Side-chain swaps in a nanobody against thymidylate kinase

The target was thymidylate kinase from Streptomyces, possibly a single domain of it.

Target sequence: MTTARTTTLTGVLLEGLNFAGKSTTATRLTTLLRSRGTEVHSRHCHVCDTDSTHTLQRQAKASIGDSTHRPFPDPDLLRPFNATKSAQMLIDSELAADSPYTTGSHGPVLVQDRHWFTQYCNNAFFNPGEGYLSDTWARTRAPRFTLQVYLTCSPAERARRAGTREGDAHGLNAYLRAHPKGIAALDTFCIEQIVDDSSWTIVATDGRSQDDIAQQLLALFDARRDAVAA

Starting nanobody, numbered sequentially along the chain: QVQLVESGGGSVQAGGSLRLSCAASGYTDDILLMAWFRQAPGKGDERVAVIFPIFGIANYADSVKGRFTISQDNAKNTVYLQMNSLKPEDTALYYCASKGFDKGVLSNYNWGQGTQVTVSS

The predicted pose of the binder on its target:
Amino acid sequence: MTTARTTTLTGVLLEGLNFAGKSTTATRLTTLLRSRGTEVHSRHCHVCDTDSTHTLQRQAKASIGDSTHRPFPDPDLLRPFNATKSAQMLIDSELAADSPYTTGSHGPVLVQDRHWFTQYCNNAFFNPGEGYLSDTWARTRAPRFTLQVYLTCSPAERARRAGTREGDAHGLNAYLRAHPKGIAALDTFCIEQIVDDSSWTIVATDGRSQDDIAQQLLALFDARRDAVAA
Amino acid sequence: QVQLVESGGGSVQAGGSLRLSCAASGYTDDILLMAWFRQAPGKGDERVAVIFPIFGIANYADSVKGRFTISQDNAKNTVYLQMNSLKPEDTALYYCASKGFDKGVLSNYNWGQGTQVTVSS
């Protein structure tokens, strides 16, 4: 019996906090898939490109001003952002049920850099019991991906990467960058939500090249895709 | 490969204290977390405490919060569970577990053999 309760998208979801290596890994994985003739769509933040999801993205980004002097955690700072992003994720998740990525082996492969999971964790961490992405929704309604990956790195490696890279100028990313111990707490919180969930693969990026990580993820994606087709 | 050996179990009266130890040996460089689990008679496994050594963060089950403390001694590759204000409900087989990265991917748990804790009323 095919369940109609949860949408499964053919692709790889890459989640993780800043400086974990998501965007570089997404780029490398996309290149690998395309080099073997796969039609690949590479997306960031939302699966579906609509006026409503763009508007909510802009509103969420604008809801956090100068945040570098705020304490950690600051639920009041994060509440309007989390409410707006949670709405965006609900809308996008419903639209994704009609996306080309639901057609299985005959459609394009999605490489998704961030979606619902980090936003769910952000909401649960800063504004528990509030917003649209409830624990029940996450378990029963959130879209699934063929391969779901959480990328992490040690606090020392994250600090090193932050010091060698142009930082975010505003919003949530600037807030988290101002609080290295806060990022570690949030990263641990995210990991704890999925550490015992076999549908998630947790990957450490310390000391690894992006090409090696992308090759490993490609092999895992193929293995997961083969298991579904059987 | 990580090997875990527990010690420190035993019998104690309600209100008493015990300190469990978990010594890790073998390849310990990629450990993400170490945890204490317990299995009481007729019940499933419960993770009572976890420590993430690289992050310096510990978390606890509600049933033991405020009474149990997980800590580590990096020089000895040892994790401890200090159990205070023990209750008969804490009677269980306590066992240590770890998860680490294998070729960059988080592995399944490695388990110790367990140590019995018995709390008499």
């Amino acid at each position: 019996m095919t369940t109609a309760r949860t949408t499964t998208l053919t692709g790889v979801l890459l989640e993780g906090l800043n400086f974990a290596g998501k965007s570089t890994t997404a780029t490398r994985l996309t290149t690998l898939l395309r080099s073997r003739g796969t039609e690949v769509h590479s997306r960031h933040c939302h699966v579906c490109d609509t006026d409503s999801t763009h508007t909510l993205q802009r509103q969420a980004k604008a809801s956090i001003g100068d945040s570098t002097h705020r304490p950690f955690p600051d639920p009041d700072l994060l509440r309007p952002f989390n409410a707006t992003k949670s709405a965006q994720m609900l809308i996008d998740s419903e639209l994704a049920a009609d996306s080309p990525y639901t057609t299985g082996s005959h459609g394009p492969v999605l490489v998704q850099d961030r979606h619902w999971f980090t936003q769910y964790c952000n909401n649960a961490f800063f504004n528990p019991g509030e917003g649209y992405l409830s624990d029940t929704w996450a378990r029963t309604r959130a879209p699934r991906f063929t391969l779901q990956v959480y990328l992490t790195c040690s606090p020392a490696e994250r600090a090193r990467r932050a010091g060698t890279r142009e930082g975010d100028a505003h919003g949530l990313n600037a807030y988290l960058r101002a609080h290295p111990k806060g990022i570690a707490a949030l990263d641990t919180f995210c990991i704890e939500q999925i550490v015992d969930d076999s549908s998630w693969t947790i990957v450490a990026t310390d000391g690894r090249s992006q090409d090696d990580i992308a090759q490993q993820l490609l092999a895992l994606f193929d293995a997961r895709r083969d298991a579904v087709a059987a | 490969q990580v090997q875990l050996v527990e010690s420190g179990g035993g019998s104690v009266q309600a209100g008493g204290s015990l300190r469990l130890s978990c010594a890790a040996s073998g390849y310990t460089d990629d450990i993400l977390l170490m945890a204490w689990f317990r299995q009481a008679p007729g019940k499933g496994d419960e993770r009572v405490a976890v420590i993430f050594p690289i992050f310096g963060i510990a978390n606890y089950a509600d049933s033991v919060k405020g009474r149990f403390t997980i800590s580590q001694d990096n020089a000895k590759n040892t994790v401890y569970l200090q159990m205070n204000s023990l209750k008969p409900e804490d009677t269980a087989l306590y066992y240590c577990a770890s998860k680490g990265f294998d070729k960059g991917v988080l592995s399944n748990y490695n388990w110790g053999q367990g140590t019995q804790v018995t709390v008499s009323s």

Everything said here about structures and binding was computed, not measured.

The first candidate, F55T, ranked better than the starting design. In the nanobody's CDR2, Phe55 had rested against the target's Pro155, Ala184 and Asp187, whereas the smaller threonine only grazed Pro155, Ala184 and Thr188. Elsewhere, framework Arg47 gained a salt bridge to the target's Asp196, so removing the ring may have let the nanobody settle more favorably. This candidate became the template, the best design so far, on which the next swap was made.

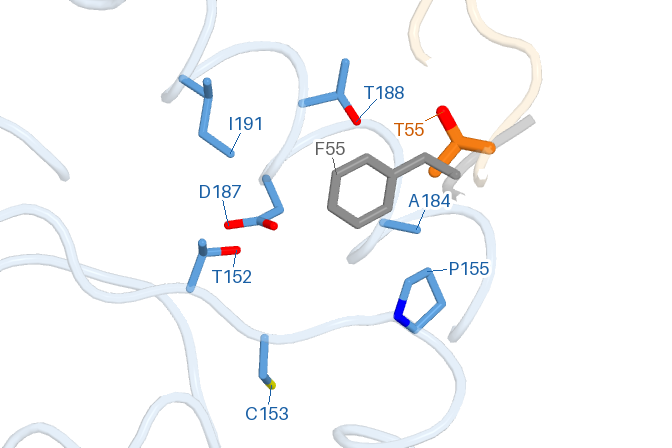
F55T near Pro155, Ala184 and Thr188, with the old side chain in gray, the new one in orange and target residues in blue. Throughout, dashed lines are the polar contacts of just the one model drawn; a bond that most other predictions lack is treated as absent in the text.

F52Y, also in CDR2, ranked better than the template. Phe52 had packed against Thr188 on a target helix. Tyrosine kept that contact, packed against Glu192 and hydrogen-bonded to it, while the nanobody's Asn59 lost its own bond to that glutamate. Thr55 also gained a hydrogen bond to Thr188. A ring tipped with a hydroxyl plausibly suits a site offering both a packing surface and a carboxylate. The template now carried F55T+F52Y.

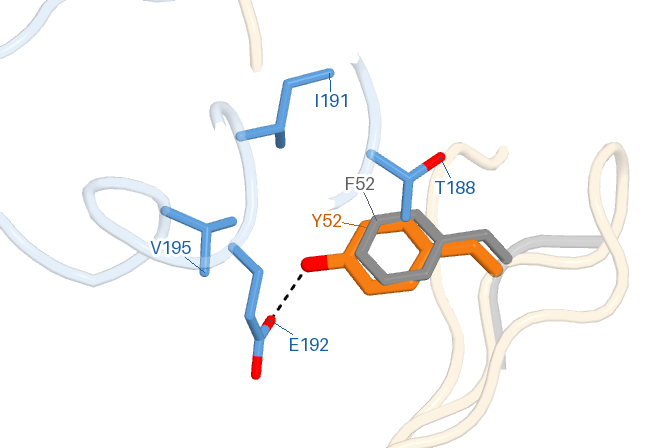
F52Y beside the target's Thr188 and Glu192.

With L106F in CDR3, the ranking was far worse. Leu106 had packed against Ile202 on a target strand, and the two residues shared a backbone hydrogen bond. The phenylalanine candidate could not be placed reliably on the target, so any explanation is tentative, but a rigid ring may fit poorly where the chains run so close.

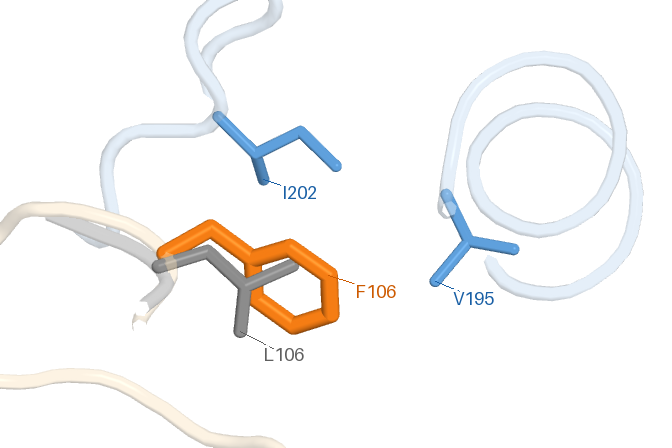
L106F with the target's Val195 and Ile202.

Y109N ranked worse. Tyr109 in CDR3 had both packed against and hydrogen-bonded to Asp196 in a target loop, but asparagine made no lasting contact. Although an amide can donate hydrogen bonds, this one was probably too short to reach.

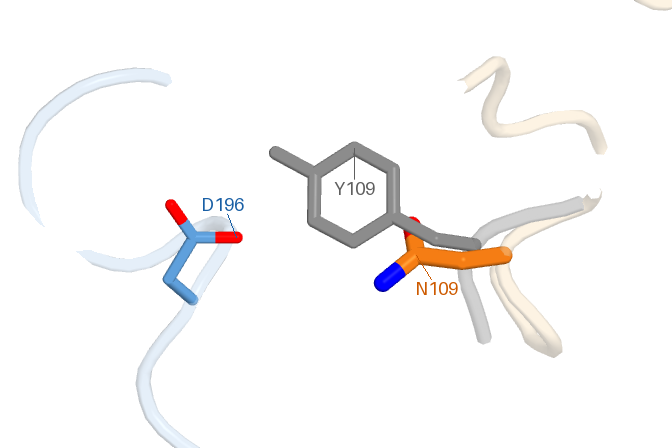
Y109N and the target's Asp196.

Y52K ranked far worse. Lysine might seem a natural partner for the target's Glu192, yet it bonded to that residue's backbone and formed no salt bridge, lying against Glu192 and Val195. Tyrosine's packing on Thr188 disappeared, as did the salt bridge from the nanobody's Arg47 to Glu192. A flexible charged chain apparently could not stand in for the ring, and Tyr52 stayed.

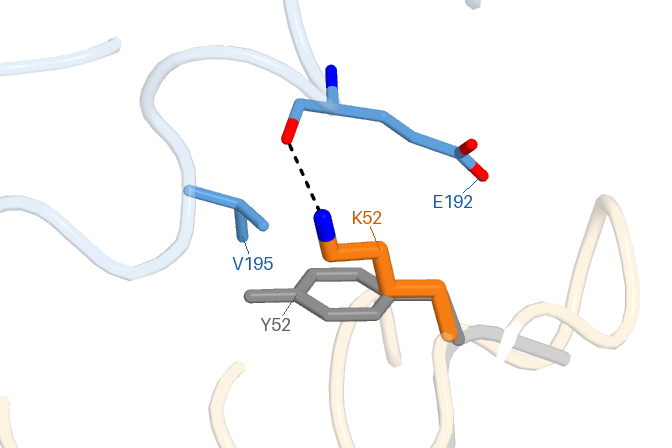
Y52K near Glu192 and Val195, with the template overlaid on the candidate's pose.

The L106K candidate also ranked far worse. Leucine's packing and backbone bond with the target's Ile202 gave way to a hydrogen bond with the backbone of Trp200. The nanobody shifted, and its Arg47 and Lys99 lost their bonds to Asp196 and Val195. A charged tip is probably ill suited to the nonpolar spot that leucine had filled.

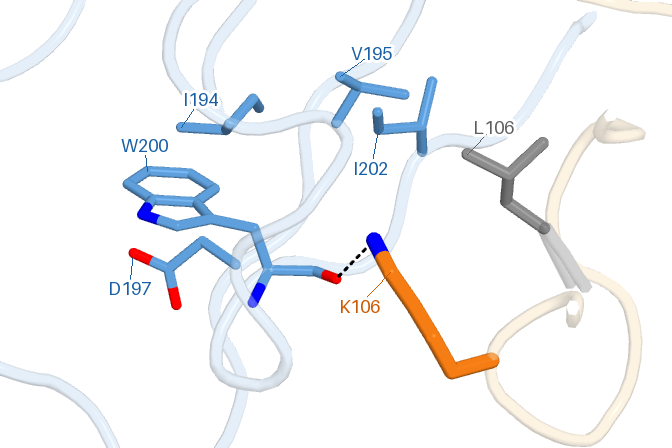
L106K near Trp200 and Ile202, with the template overlaid on the candidate's pose.

L32I, in CDR1, left the ranking about the same. Leucine and isoleucine each just brushed the target's Ile191, so rearranging the branch of this peripheral side chain seemed to matter little. The template kept leucine.

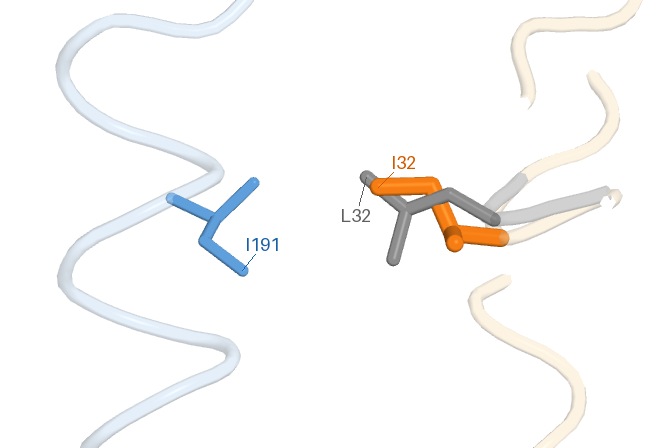
L32I beside the target's Ile191.

G104S ranked far worse. Gly104 in CDR3 had formed a backbone hydrogen bond with Ala204, on the same target strand as Ile202. With serine, the nanobody took a different pose, the bond was gone, and residue 104 only skimmed the target's Ser154. Glycine may allow a close approach or backbone shape that even a small side chain prevents.

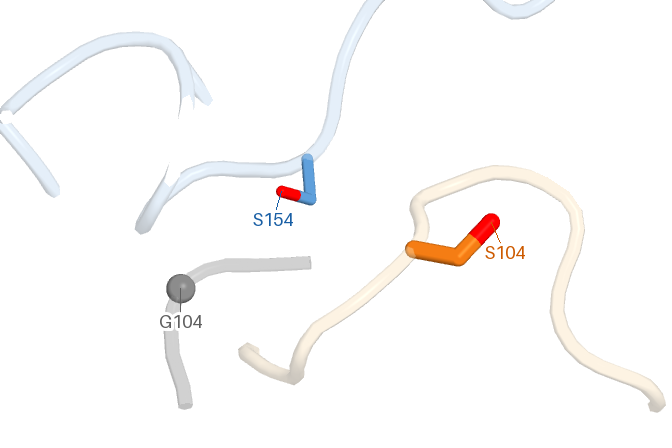
G104S near Ser154, with the template overlaid on the candidate's pose.

For V50Y in CDR2, the ranking was worse. Valine had hardly reached the target's Glu192, and tyrosine packed against it. However, the nanobody's Arg47 lost its salt bridge to Glu192 and Tyr52 lost its hydrogen bond, although Asn59 regained one. The added ring seems to have disturbed better partners for the glutamate.

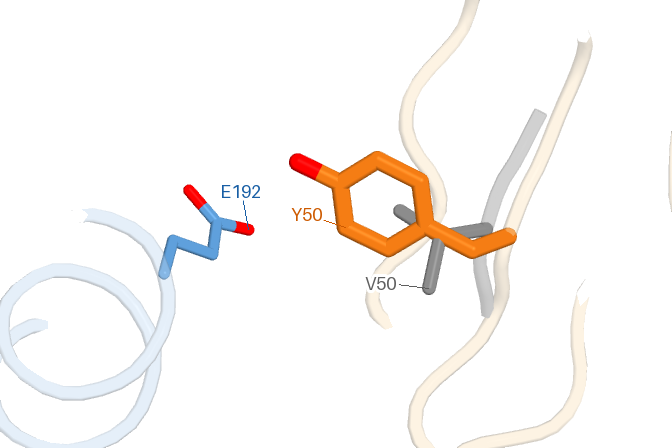
V50Y beside the target's Glu192.

G104R ranked far worse than the template. As with serine, the backbone bond to the target's Ala204 vanished and the pose changed, leaving arginine in faint contact with Ser154. A long, positive side chain thus appeared no easier to accommodate than a short, neutral one.

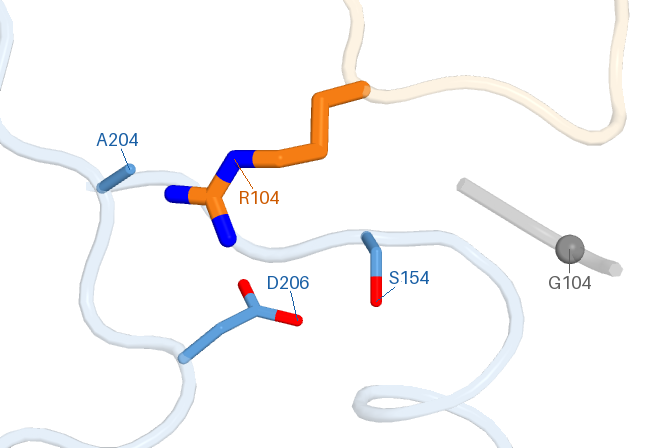
G104R with Ser154, Ala204 and Asp206, the template overlaid on the candidate's pose.

Next door in CDR3, K103I ranked far worse. Lys103 had used its backbone to hydrogen-bond to Gln216 on a target helix. Isoleucine lost that bond and made only glancing contact with Arg208 and Gln216, while the nanobody shifted and its Arg47 parted from Asp196. Isoleucine branches close to the backbone, which may have restricted the loop's shape.

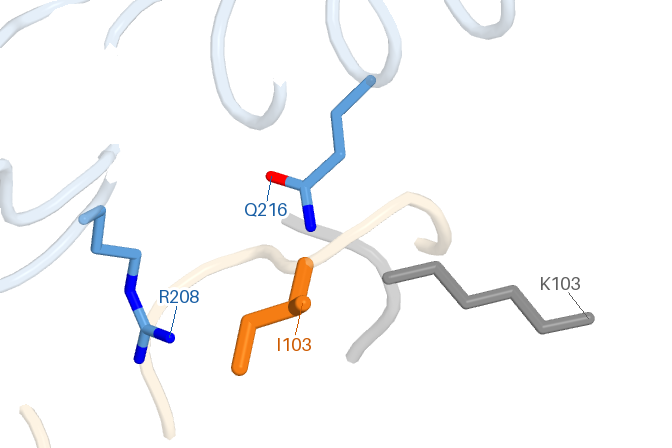
K103I near Arg208 and Gln216, with the template overlaid on the candidate's pose.

I57L in CDR2 ranked about level with the template. Isoleucine had packed against the target's Ala185 and Thr188. Leucine kept only the Thr188 contact, and the nanobody's Asn59 regained its hydrogen bond to Glu192. These differences were either minor or offsetting, and the swap was not carried forward.

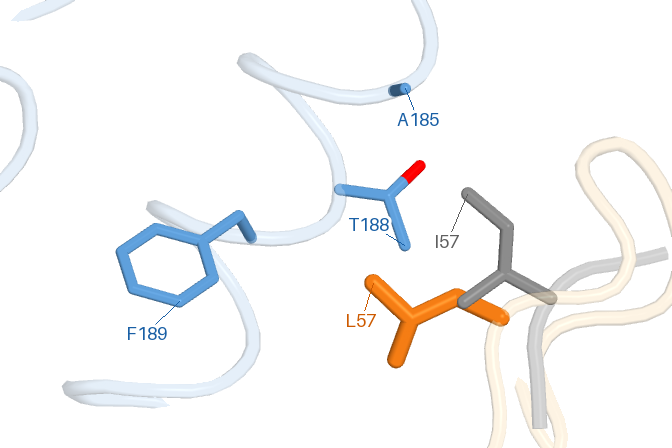
I57L with the target's Ala185, Thr188 and Phe189.

K103G made little difference to the ranking. Glycine preserved the backbone hydrogen bond to the target's Gln216 despite having no side chain. This suggested that lysine's charge was dispensable, and that isoleucine had suffered from its own shape. The template retained Lys103.

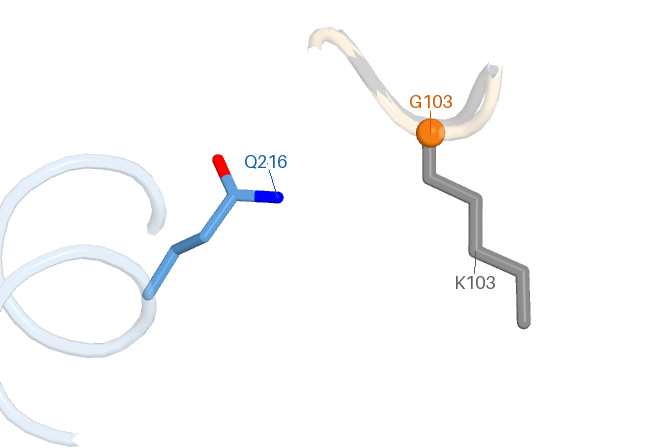
K103G and the target's Gln216.

The G104D candidate ranked far worse. Again the nanobody adopted another pose, exchanging the backbone bond with the target's Ala204 for a slight touch on Ser154. Neutral, positive and negative replacements had now behaved alike, which pointed to space or backbone geometry as the constraint.

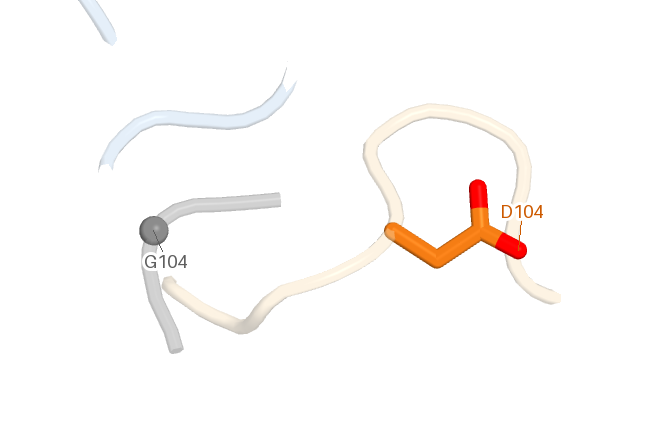
G104D with the template overlaid on the candidate's pose and no target residue near enough to draw.

L106H ranked far worse as well. Histidine lay against the target's Ser198, giving up both the packing and the backbone bond with Ile202. In the shifted pose, the nanobody's Lys103 also lost its bond to Gln216. Together with phenylalanine and lysine, this implied that the site favors leucine's shape as well as its nonpolar character.

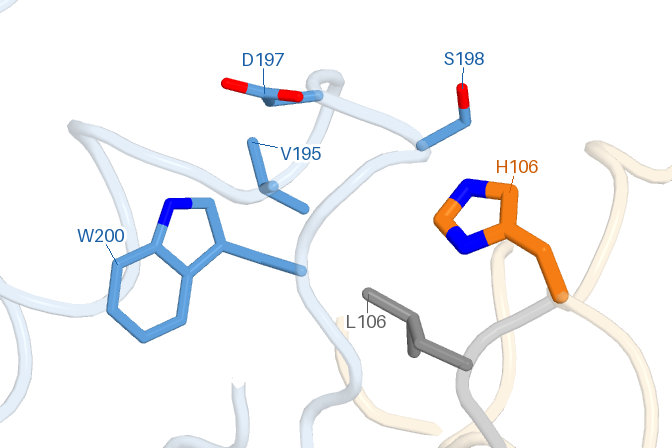
L106H near Val195 and Ser198, with the template overlaid on the candidate's pose.

K103F ranked worse. Phenylalanine packed broadly against the target's Thr201, Val203, Gln216, Leu217 and Leu220, but the backbone hydrogen bond to Gln216 was absent. Lysine and glycine had both kept that bond, while isoleucine and phenylalanine lost it, so it appeared to be worth more than the extra packing.

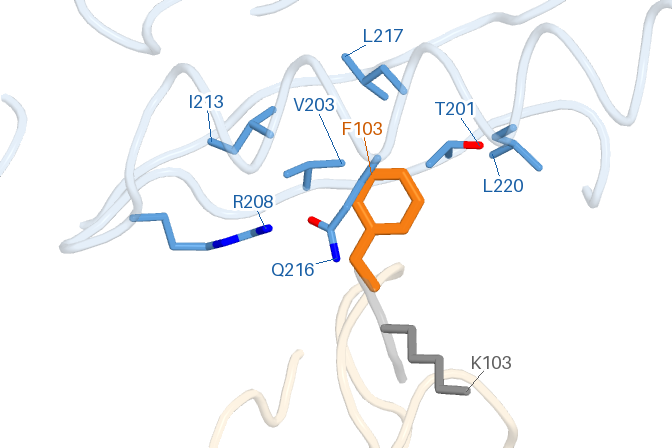
K103F among the target's Thr201, Val203, Gln216, Leu217 and Leu220.

I57A ranked about the same as the template. Alanine gave up isoleucine's packing on the target's Ala185 and only grazed Thr188. As with leucine, reduced contact carried no clear cost, suggesting that this side chain contributed little. Ile57 was kept.

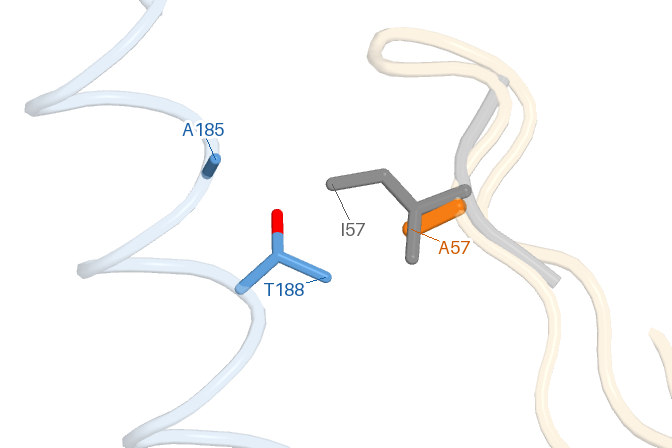
I57A beside the target's Ala185 and Thr188.

The best design overall was F55T+F52Y, which ranked far better than the start and had a confidently predicted interface.

Its sequence: QVQLVESGGGSVQAGGSLRLSCAASGYTDDILLMAWFRQAPGKGDERVAVIYPITGIANYADSVKGRFTISQDNAKNTVYLQMNSLKPEDTALYYCASKGFDKGVLSNYNWGQGTQVTVSS

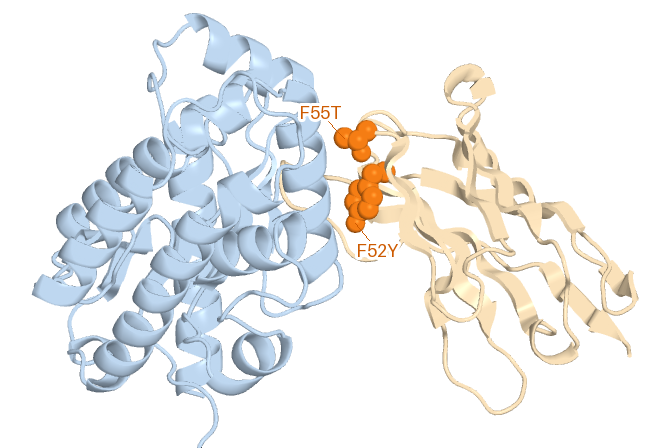
The whole complex, with the target in pale blue, the nanobody in pale orange and the changed side chains as orange spheres.

The predictions favor a binder whose CDR3 backbone pairs with the target strand at Ile202 and Ala204, with the binder's Phe101 packed alongside. This calls for glycine at 104 and a leucine-like side chain at 106. Position 103 can be lysine or glycine, both of which keep the backbone bond to the target's Gln216. Tyr109 supplies the reach to Asp196, and Lys99 holds the backbone of neighboring Val195.

Along the target helix bearing Thr188 and Glu192, the predictions favor tyrosine at binder position 52 and the small, polar threonine at 55, with room left for Arg47 to form salt bridges to Glu192 and Asp196. Positions 32 and 57 tolerated the aliphatic swaps tried. Side chains at 104, rings or lysine at 106, bulky nonpolar residues at 103, a short residue at 109, lysine at 52 and a ring at 50 are all expected to hurt binding, even where they add contacts of their own.